# Side-chain swaps in a nanobody directed at translation initiation factor IF-1

Target, bacterial translation initiation factor IF-1: MTKEATIKVEGKVLEPLPNAMFRVELDNGHKVLAHVSGKMRMHFIKILPGDKVTLELSPYDLSKGRIVYRYK

Starting nanobody (VHH), numbered sequentially along the chain: QVQLQESGGGLVQPGGSLRLSCIASGRTSSIQVYGWFRQVPGKERTFVSGIRVSSGRPYYVNSVKGRFTISRDRAKNTVYLQMNSLKPEDTAVYYCAAVVDSEKKLYWGQGTQVTVSS

Predicted starting complex, target first:
Amino acid sequence: MTKEATIKVEGKVLEPLPNAMFRVELDNGHKVLAHVSGKMRMHFIKILPGDKVTLELSPYDLSKGRIVYRYK
Amino acid sequence: QVQLQESGGGLVQPGGSLRLSCIASGRTSSIQVYGWFRQVPGKERTFVSGIRVSSGRPYYVNSVKGRFTISRDRAKNTVYLQMNSLKPEDTAVYYCAAVVDSEKKLYWGQGTQVTVSS
Repeated sequence: MTKEATIKVEGKVLEPLPNAMFRVELDNGHKVLAHVSGKMRMHFIKILPGDKVTLELSPYDLSKGRIVYRYK
Repeated sequence: QVQLQESGGGLVQPGGSLRLSCIASGRTSSIQVYGWFRQVPGKERTFVSGIRVSSGRPYYVNSVKGRFTISRDRAKNTVYLQMNSLKPEDTAVYYCAAVVDSEKKLYWGQGTQVTVSS
């Protein structure tokens, strides 16, 4: 198999940003600029400050990613 | 948990070279990606380069392509950043990073200063 696994980290949403972006902070203080995944947008999942989320990080830039899961 | 220790920083003239090292210890078998970031005072850390553990596939930001090479010595749990053709703009504190899949966490080292000046 030549497919590479996604790069997943957990974080807490700090604030919404323009264009449906979010600033997410990891446990170590690293901040990631993230979109909401298309699947979550299609299901109208709301993201609020303080939410715990899983991010997929970009392999091209580990400070960018997308939110793929929101914890209850 | 993972600990990262950088070394190899220093003062160098423009056009010079340095090799940074990052030794990983602790539960290193779960490290998925190693990376290098750099930080200029008063600014956020920015991504420089990364390497996938599974494939060895390297990634670089455009400003360092052709000048920097990331590599890994699996036996030593060490990641390197070979920095050639250094410019004053490369002056920063360089941080090693590791993403641990099983923990869904990113770890930092303490940083090593690189200064490029005449």

All structures and binding effects described here were predicted by computation, and none was measured.

(1) Introduced together into the starting design, Gln32Asn, Val53Thr and Val99Ile were a predicted setback for binding. In CDR1, Gln32 had hydrogen-bonded to the backbone of target Thr6 and rested against target Ile7, whereas the shorter Asn held neither contact. Ile99 in CDR3 kept Ile7 and also reached target Leu62, while CDR2 position 53 made no lasting contact as either residue. The swaps' separate effects were unresolved, and the starting design remained the current lead.

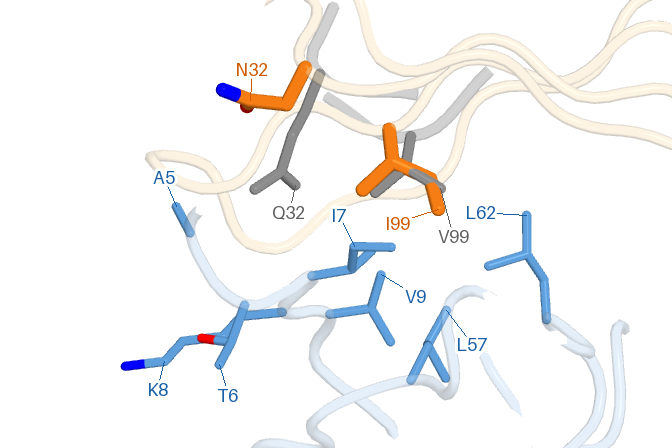
Val99Ile and Gln32Asn near target Thr6, Ile7 and Leu62, with old side chains gray, new ones orange and target residues blue. Each close-up shows one of several predicted models, with close polar atoms joined by dashes; the text counts only contacts that most of the models share.

(2) The variant with Tyr59Met, Lys104Ser and Leu106Asn was predicted to bind far less tightly than the current lead. It could not be placed reliably on the target. Tyr59 in CDR2 had lain against target Pro59 and Tyr60. In CDR3, Lys104 had run along target strand residues Lys8, Val9 and Glu10, and the Leu106 backbone had hydrogen-bonded to target Asn28. Removing an aromatic ring and a long side chain together plausibly weakened separate parts of the interface.

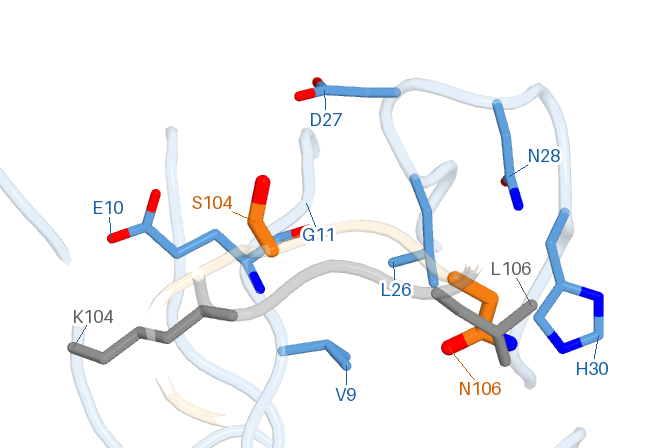
Lys104Ser and Leu106Asn, superimposed on the earlier design's pose, near target Val9, Glu10 and Asn28.

(3) Carrying Ser54Thr and Tyr107Val, the binder was improved in predicted binding. Both positions were peripheral. Ser54 in CDR2 had only grazed target Glu4, and Thr54 made no lasting contact. CDR3 residue 107 brushed target Asn28 as either Tyr or Val. The contacts did not explain the gain, although β-branched residues might have steadied the binder's own conformation. This variant became the current lead.

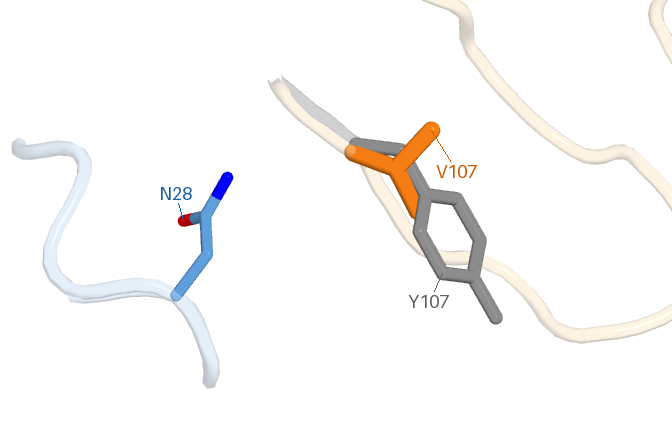
Tyr107Val beside target Asn28.

(4) The combination of Arg52Ser, Tyr59Asn and Val99Ile was computed to reduce affinity sharply. No dependable model of the complex emerged. Arg52 in CDR2 had formed a salt bridge with target Glu4, hydrogen-bonded to the target Ala5 backbone and lain against target Ile7. Ser has neither the charge nor the reach for this, and Asn59 lacked the ring that had covered target Pro59 and Tyr60. Either loss could have contributed.

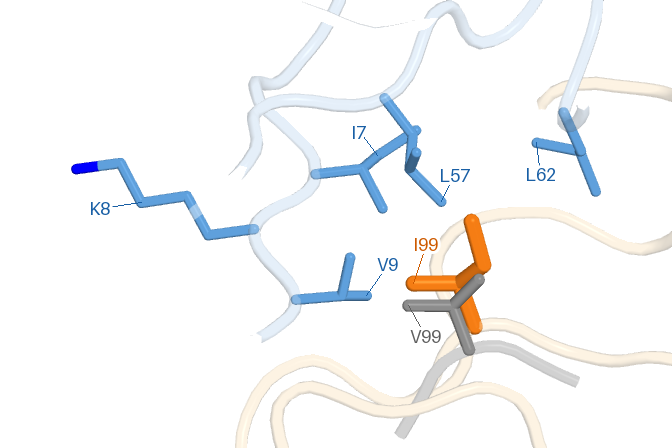
Val99Ile near target Ile7, Val9, Leu57 and Leu62.

(5) Engineered into the current lead, Tyr59Ile and Lys104His greatly loosened predicted binding. Ile59 still met target Pro59 and Tyr60 but could not make the hydrogen bond that Tyr59 formed with target Glu4 in this lead. Framework Phe47 also lost target Tyr60. His104 preserved the strand contacts and the backbone pairing with target Glu10. A new salt bridge between framework Glu44 and target Lys31 evidently did not compensate.

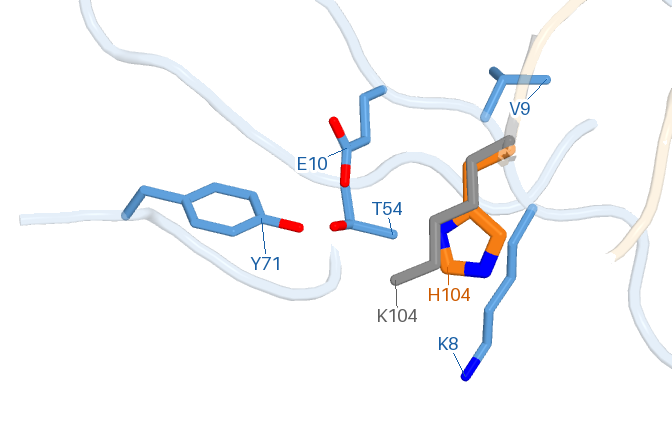
Lys104His beside target Lys8, Val9, Glu10 and Tyr71.

(6) The binder carrying Ser55Asn, Arg57Tyr and Leu106Phe underperformed the current lead in predicted binding. In CDR2, Asn55 lost the hydrogen bond from Ser55 to target Glu4, and Tyr57 gave up the faint contacts of Arg57 with target Glu4 and Tyr60. Phe106 settled against target Leu26, His30, Leu57 and Leu62. However, its backbone no longer bonded to target Asn28, and the neighboring Lys105 lost its salt bridge with target Asp27. The polar losses may have outweighed the added packing.

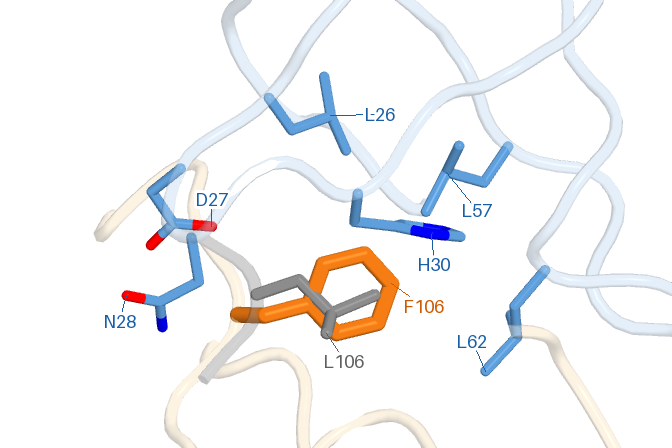
Leu106Phe among target Leu26, Asn28, His30, Leu57 and Leu62.

(7) Introduced as a pair, Arg52His and Leu106Thr were a large predicted setback. The binder's position on the target became uncertain. His is shorter than Arg and mostly uncharged at neutral pH, so it was probably a poor partner for target Glu4. The bond from residue 106 to target Asn28 had used the backbone, leaving any effect of Thr unclear.

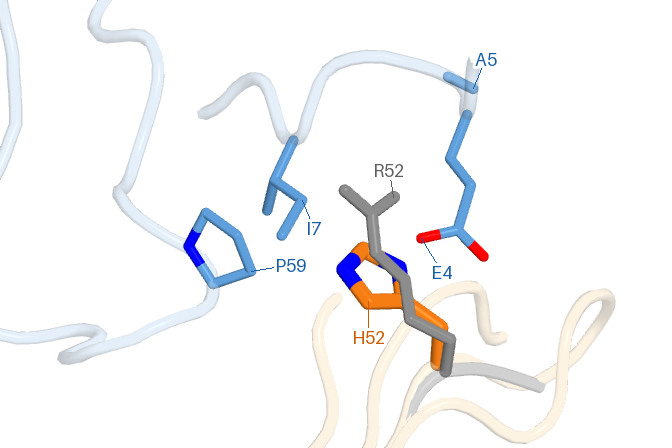
Arg52His, superimposed on the earlier design's pose, near target Glu4, Ala5, Ile7 and Pro59.

(8) With Gln32Asp, Gly56Asp and the reversion Val107Tyr, the modelled complex was much less tightly bound than that of the current lead. Asp32 lost target Thr6 and Ile7, and neither Asp56 in CDR2 nor Tyr107 held a contact. Binder Arg57 gained a salt bridge with target Glu4, but the Ser55 bond to Glu4 and the Lys105 bridge to target Asp27 disappeared. Replacing a flexible glycine with an acid might have disturbed CDR2, though this swap was not isolated.

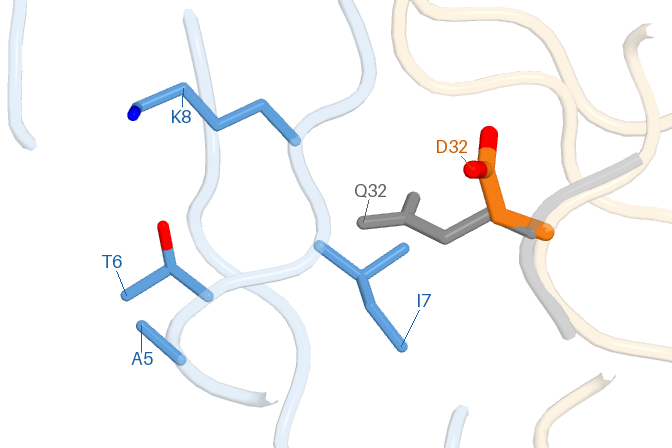
Gln32Asp near target Ala5, Thr6, Ile7 and Lys8.

(9) Carrying Arg52Lys, Tyr59Phe and Val107Asp, the binder was severely impaired in predicted binding. Lys52 kept the salt bridge with target Glu4 and touched target Pro59, but lost the Ala5 backbone bond and the Ile7 contact. Phe59 retained the ring packing without the hydroxyl that had bonded to Glu4, and Asp107 no longer brushed target Asn28. Charge and aromaticity alone thus seemed insufficient, unless Asp107 was responsible.

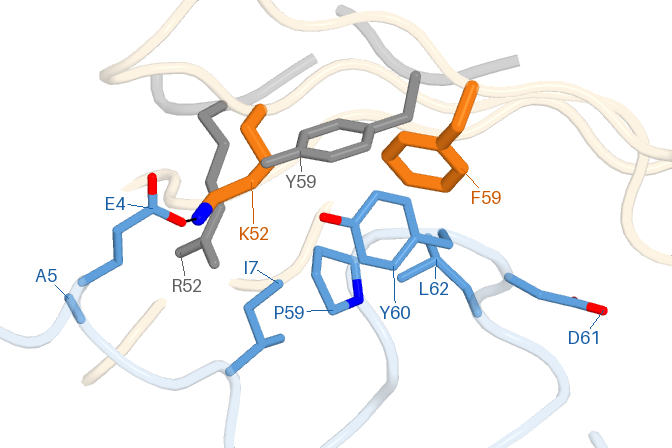
Arg52Lys and Tyr59Phe near target Glu4, Ala5, Ile7, Pro59 and Tyr60.

(10) On its own, Leu106Phe was predicted to reduce affinity. As in variant 6, the ring lay against target Leu26, His30, Leu57 and Leu62, while the backbone bond to target Asn28 and the Lys105 bridge to target Asp27 were lost. Binder Gln32 also lost its packing on target Ile7. In this background, the ring apparently entered the largely nonpolar patch at the expense of the adjacent polar contacts.

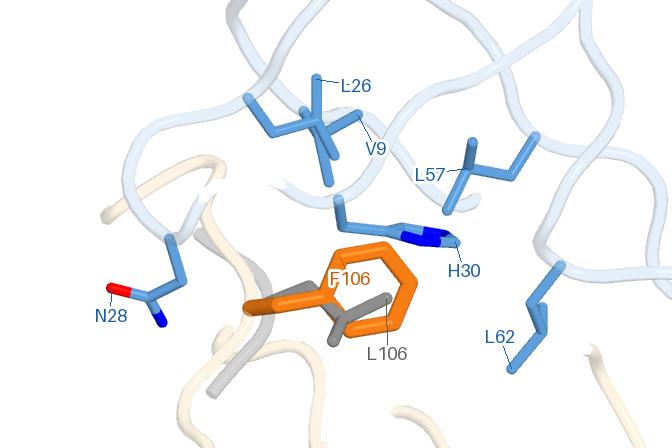
Leu106Phe near target Val9, Leu26, Asn28, His30, Leu57 and Leu62.

(11) Engineered into the current lead, Arg52Met and Arg57Tyr loosened predicted binding. Met52 kept the contact with target Ile7, much as the aliphatic stem of Arg had, but offered nothing to target Glu4 or the Ala5 backbone. Tyr57 again made no lasting contact. Removing both positive charges near Glu4 was a likely cause.

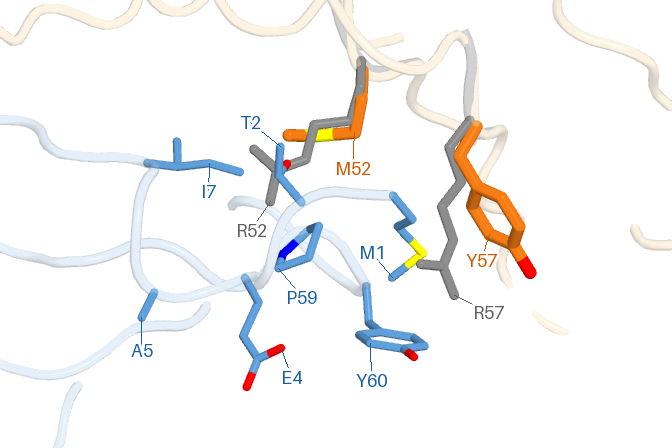
Arg52Met and Arg57Tyr near target Glu4, Ala5, Ile7 and Tyr60.

(12) The binder with Val33Leu and Ser55Asp fell far short of the current lead in predicted binding. Its docking arrangement could not be established. Val33 in CDR1 had rested on target Ile7, and Leu, which branches farther from the backbone, may have fitted differently. Asp55 placed a negative charge where Ser had hydrogen-bonded to target Glu4, making repulsion plausible.

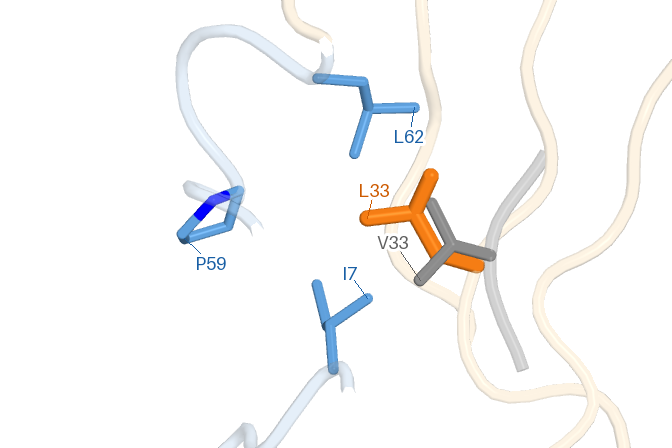
Val33Leu near target Ile7, Pro59 and Leu62.

(13) Introduced together, Arg52Ile, Ser55Ala and Arg57Gln were a major setback for computed binding. Ile52 only grazed target Ala5 and Pro59, and neither Ala55 nor Gln57 held a contact. All three positions had previously touched target Glu4, which now lost both its salt bridge and the Ser55 hydroxyl. Added packing of binder Leu106 on target Leu26 and His30 did not appear to offset this.

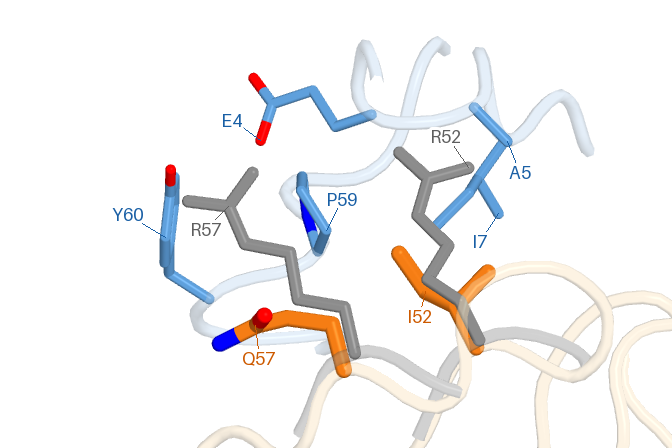
Arg52Ile and Arg57Gln near target Glu4, Ala5, Pro59 and Tyr60.

(14) The Asp101Ser variant was predicted to bind more tightly than the current lead. This CDR3 position made no lasting target contact before or after the swap, although binder Lys105 now packed against target Asp27. The gain belonged to this single swap, but the contacts offered little explanation. Removing a negative charge may have altered the loop's conformation or electrostatics. The variant became the current lead.

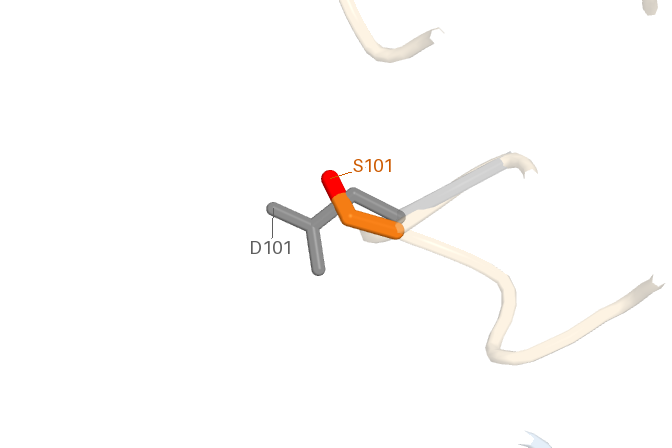
Asp101Ser, with no target residue near enough to be drawn.

(15) Carrying Tyr59Ile and Val99Ser, the binder was strongly impaired in modelled binding. Ile59 kept target Tyr60 but lost target Pro59, and the small, polar Ser99 scarcely reached target Ile7, on which Val had rested. Binder Gln32, Phe47 and Lys104 also lost packing on target Ile7, Tyr60 and Lys8, respectively. Despite new contacts from binder Val33 and Leu106, the nonpolar fit appeared poorer.

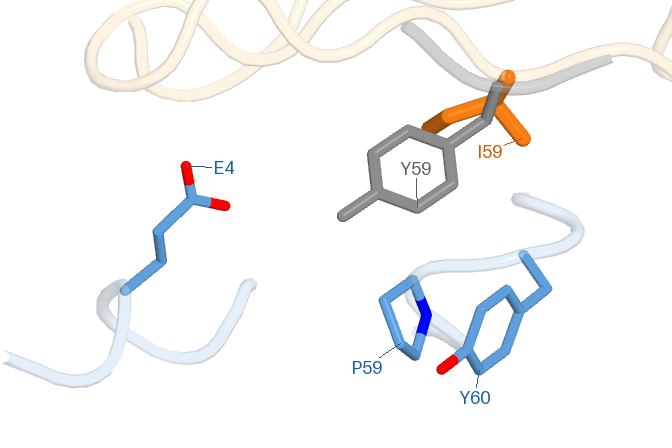
Tyr59Ile near target Glu4, Pro59 and Tyr60.

(16) The pairing of Arg52Gly and Tyr59Arg was computed to lower affinity greatly. Without a side chain, Gly52 retained only a trace of contact with target Glu4. Arg59 still lay against target Pro59 and Tyr60 but formed no salt bridge with Glu4. An arginine elsewhere in CDR2 therefore did not seem to substitute for Arg52.

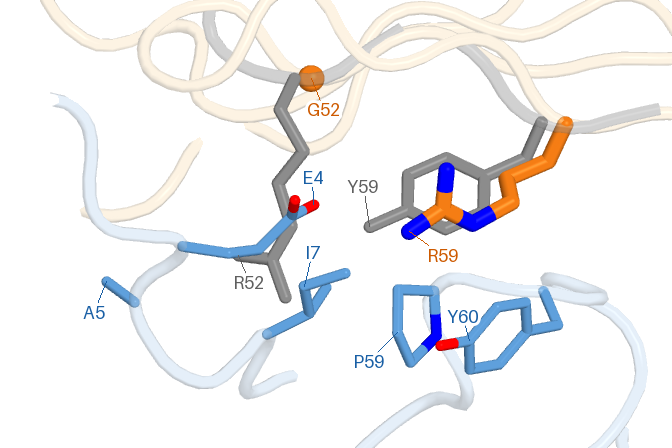
Tyr59Arg and Arg52Gly near target Glu4, Ala5, Ile7, Pro59 and Tyr60.

(17) Engineered into the current lead, Gln32Asn, Val33Phe and Leu106Arg drastically loosened predicted binding. The complex could not be modelled with confidence. Phe33 may have been too bulky for the place Val had occupied against target Ile7, and Arg106 would have brought a charge toward target Leu26, Leu57 and Leu62. Neither explanation was tested separately.

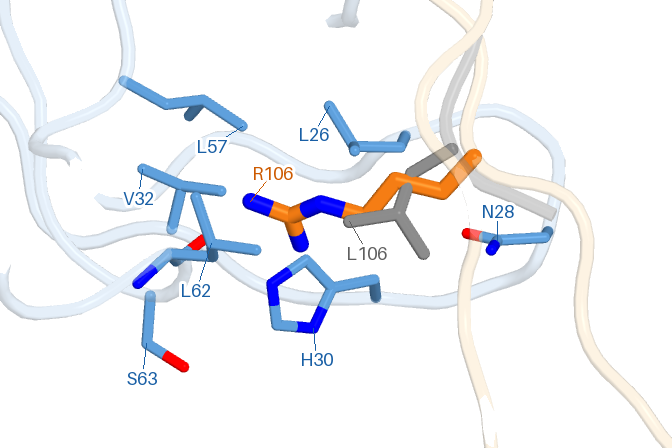
Leu106Arg, superimposed on the earlier design's pose, near target Leu26, Asn28, His30, Leu57 and Leu62.

(18) The binder carrying Gln32Asp, Val33Ile and Leu106Phe outperformed the current lead in predicted binding. Asp32 gave up target Thr6 and Ile7, but binder Ser101 now hydrogen-bonded to the backbones of target Thr6 and Lys8. Ile33, β-branched like Val but larger, kept Ile7 and added target Pro59 and Leu62. Phe106 lay against target Val9, Leu26, His30 and Leu57 and, unlike in variants 6 and 10, retained its backbone bond to target Asn28. Ile33 and Ser101 may have let the ring sit differently, although no single swap could be credited. This variant became the current lead.

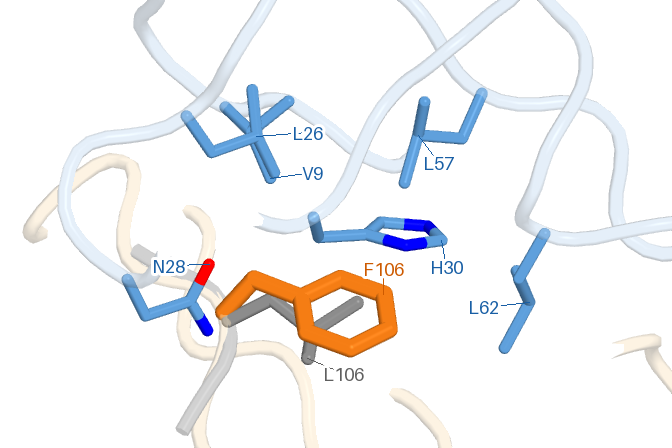
Leu106Phe among target Val9, Leu26, Asn28, His30 and Leu57.

(19) Introduced together, Arg52Leu, Ser55Lys and Val99Pro were a large setback for predicted binding. Leu52 and Lys55 made no lasting contact, so the new positive charge did not restore the lost bonds to target Glu4. Pro99 kept target Ile7 and added target Leu57, but binder Ser101 and Lys104 both lost their packing on target Lys8. The rigid proline may have reshaped CDR3.

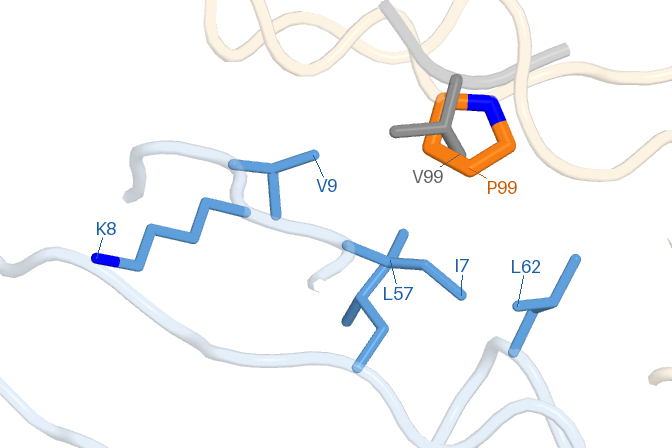
Val99Pro near target Ile7, Lys8, Val9 and Leu57.

The best design overall was variant 18, which carried Gln32Asp, Val33Ile, Ser54Thr, Asp101Ser, Leu106Phe and Tyr107Val. It was predicted to bind far better than the starting design, with a confidently modelled interface.

Final sequence: QVQLQESGGGLVQPGGSLRLSCIASGRTSSIDIYGWFRQVPGKERTFVSGIRVTSGRPYYVNSVKGRFTISRDRAKNTVYLQMNSLKPEDTAVYYCAAVVSSEKKFVWGQGTQVTVSS

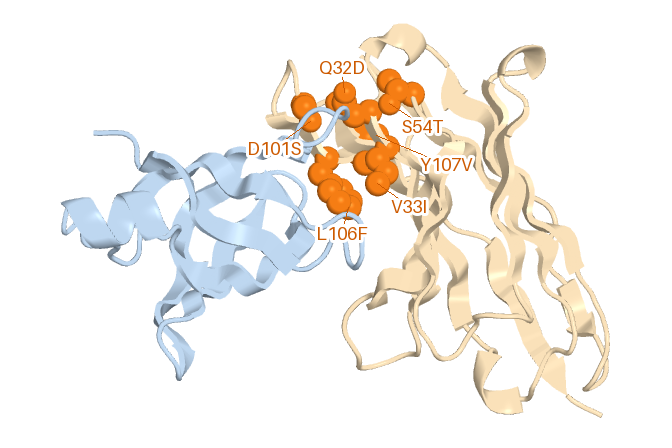
The whole final complex, with the target pale blue, the binder pale orange and side chains that differ from the start as orange spheres.

For this target, the predictions favored a nonpolar center bordered by well-placed polar groups. At the center, binder Ile33 and Val99 covered target Ile7, framework Phe37, Phe47 and Trp108 met the surface formed by target His30, Tyr60 and Leu62, and Tyr59 lay against target Pro59 and Tyr60. Phe106 suited the patch around target Leu26 and Leu57 only in the design that also preserved its backbone bond to target Asn28 and the Lys105 salt bridge to target Asp27.

At the borders, the predictions favored Arg52, which combined charge, hydrogen bonding and packing, and the small hydroxyl side chain of Ser55 beside target Glu4. Along target Thr6 to Glu10, they favored Ser over Asp at binder position 101, together with the long, positive Lys104, which finally made both a backbone bond and a salt bridge with Glu10. The original Gln32 contacts were dispensable in the final design.

The predictions disfavored every variant that replaced Arg52, Ser55, Arg57, Tyr59, Val99 or Lys104, as well as those with Leu or Phe at position 33 or a polar or charged residue at 106. Because these swaps always came in combination, they marked changes to avoid without establishing the cost of each.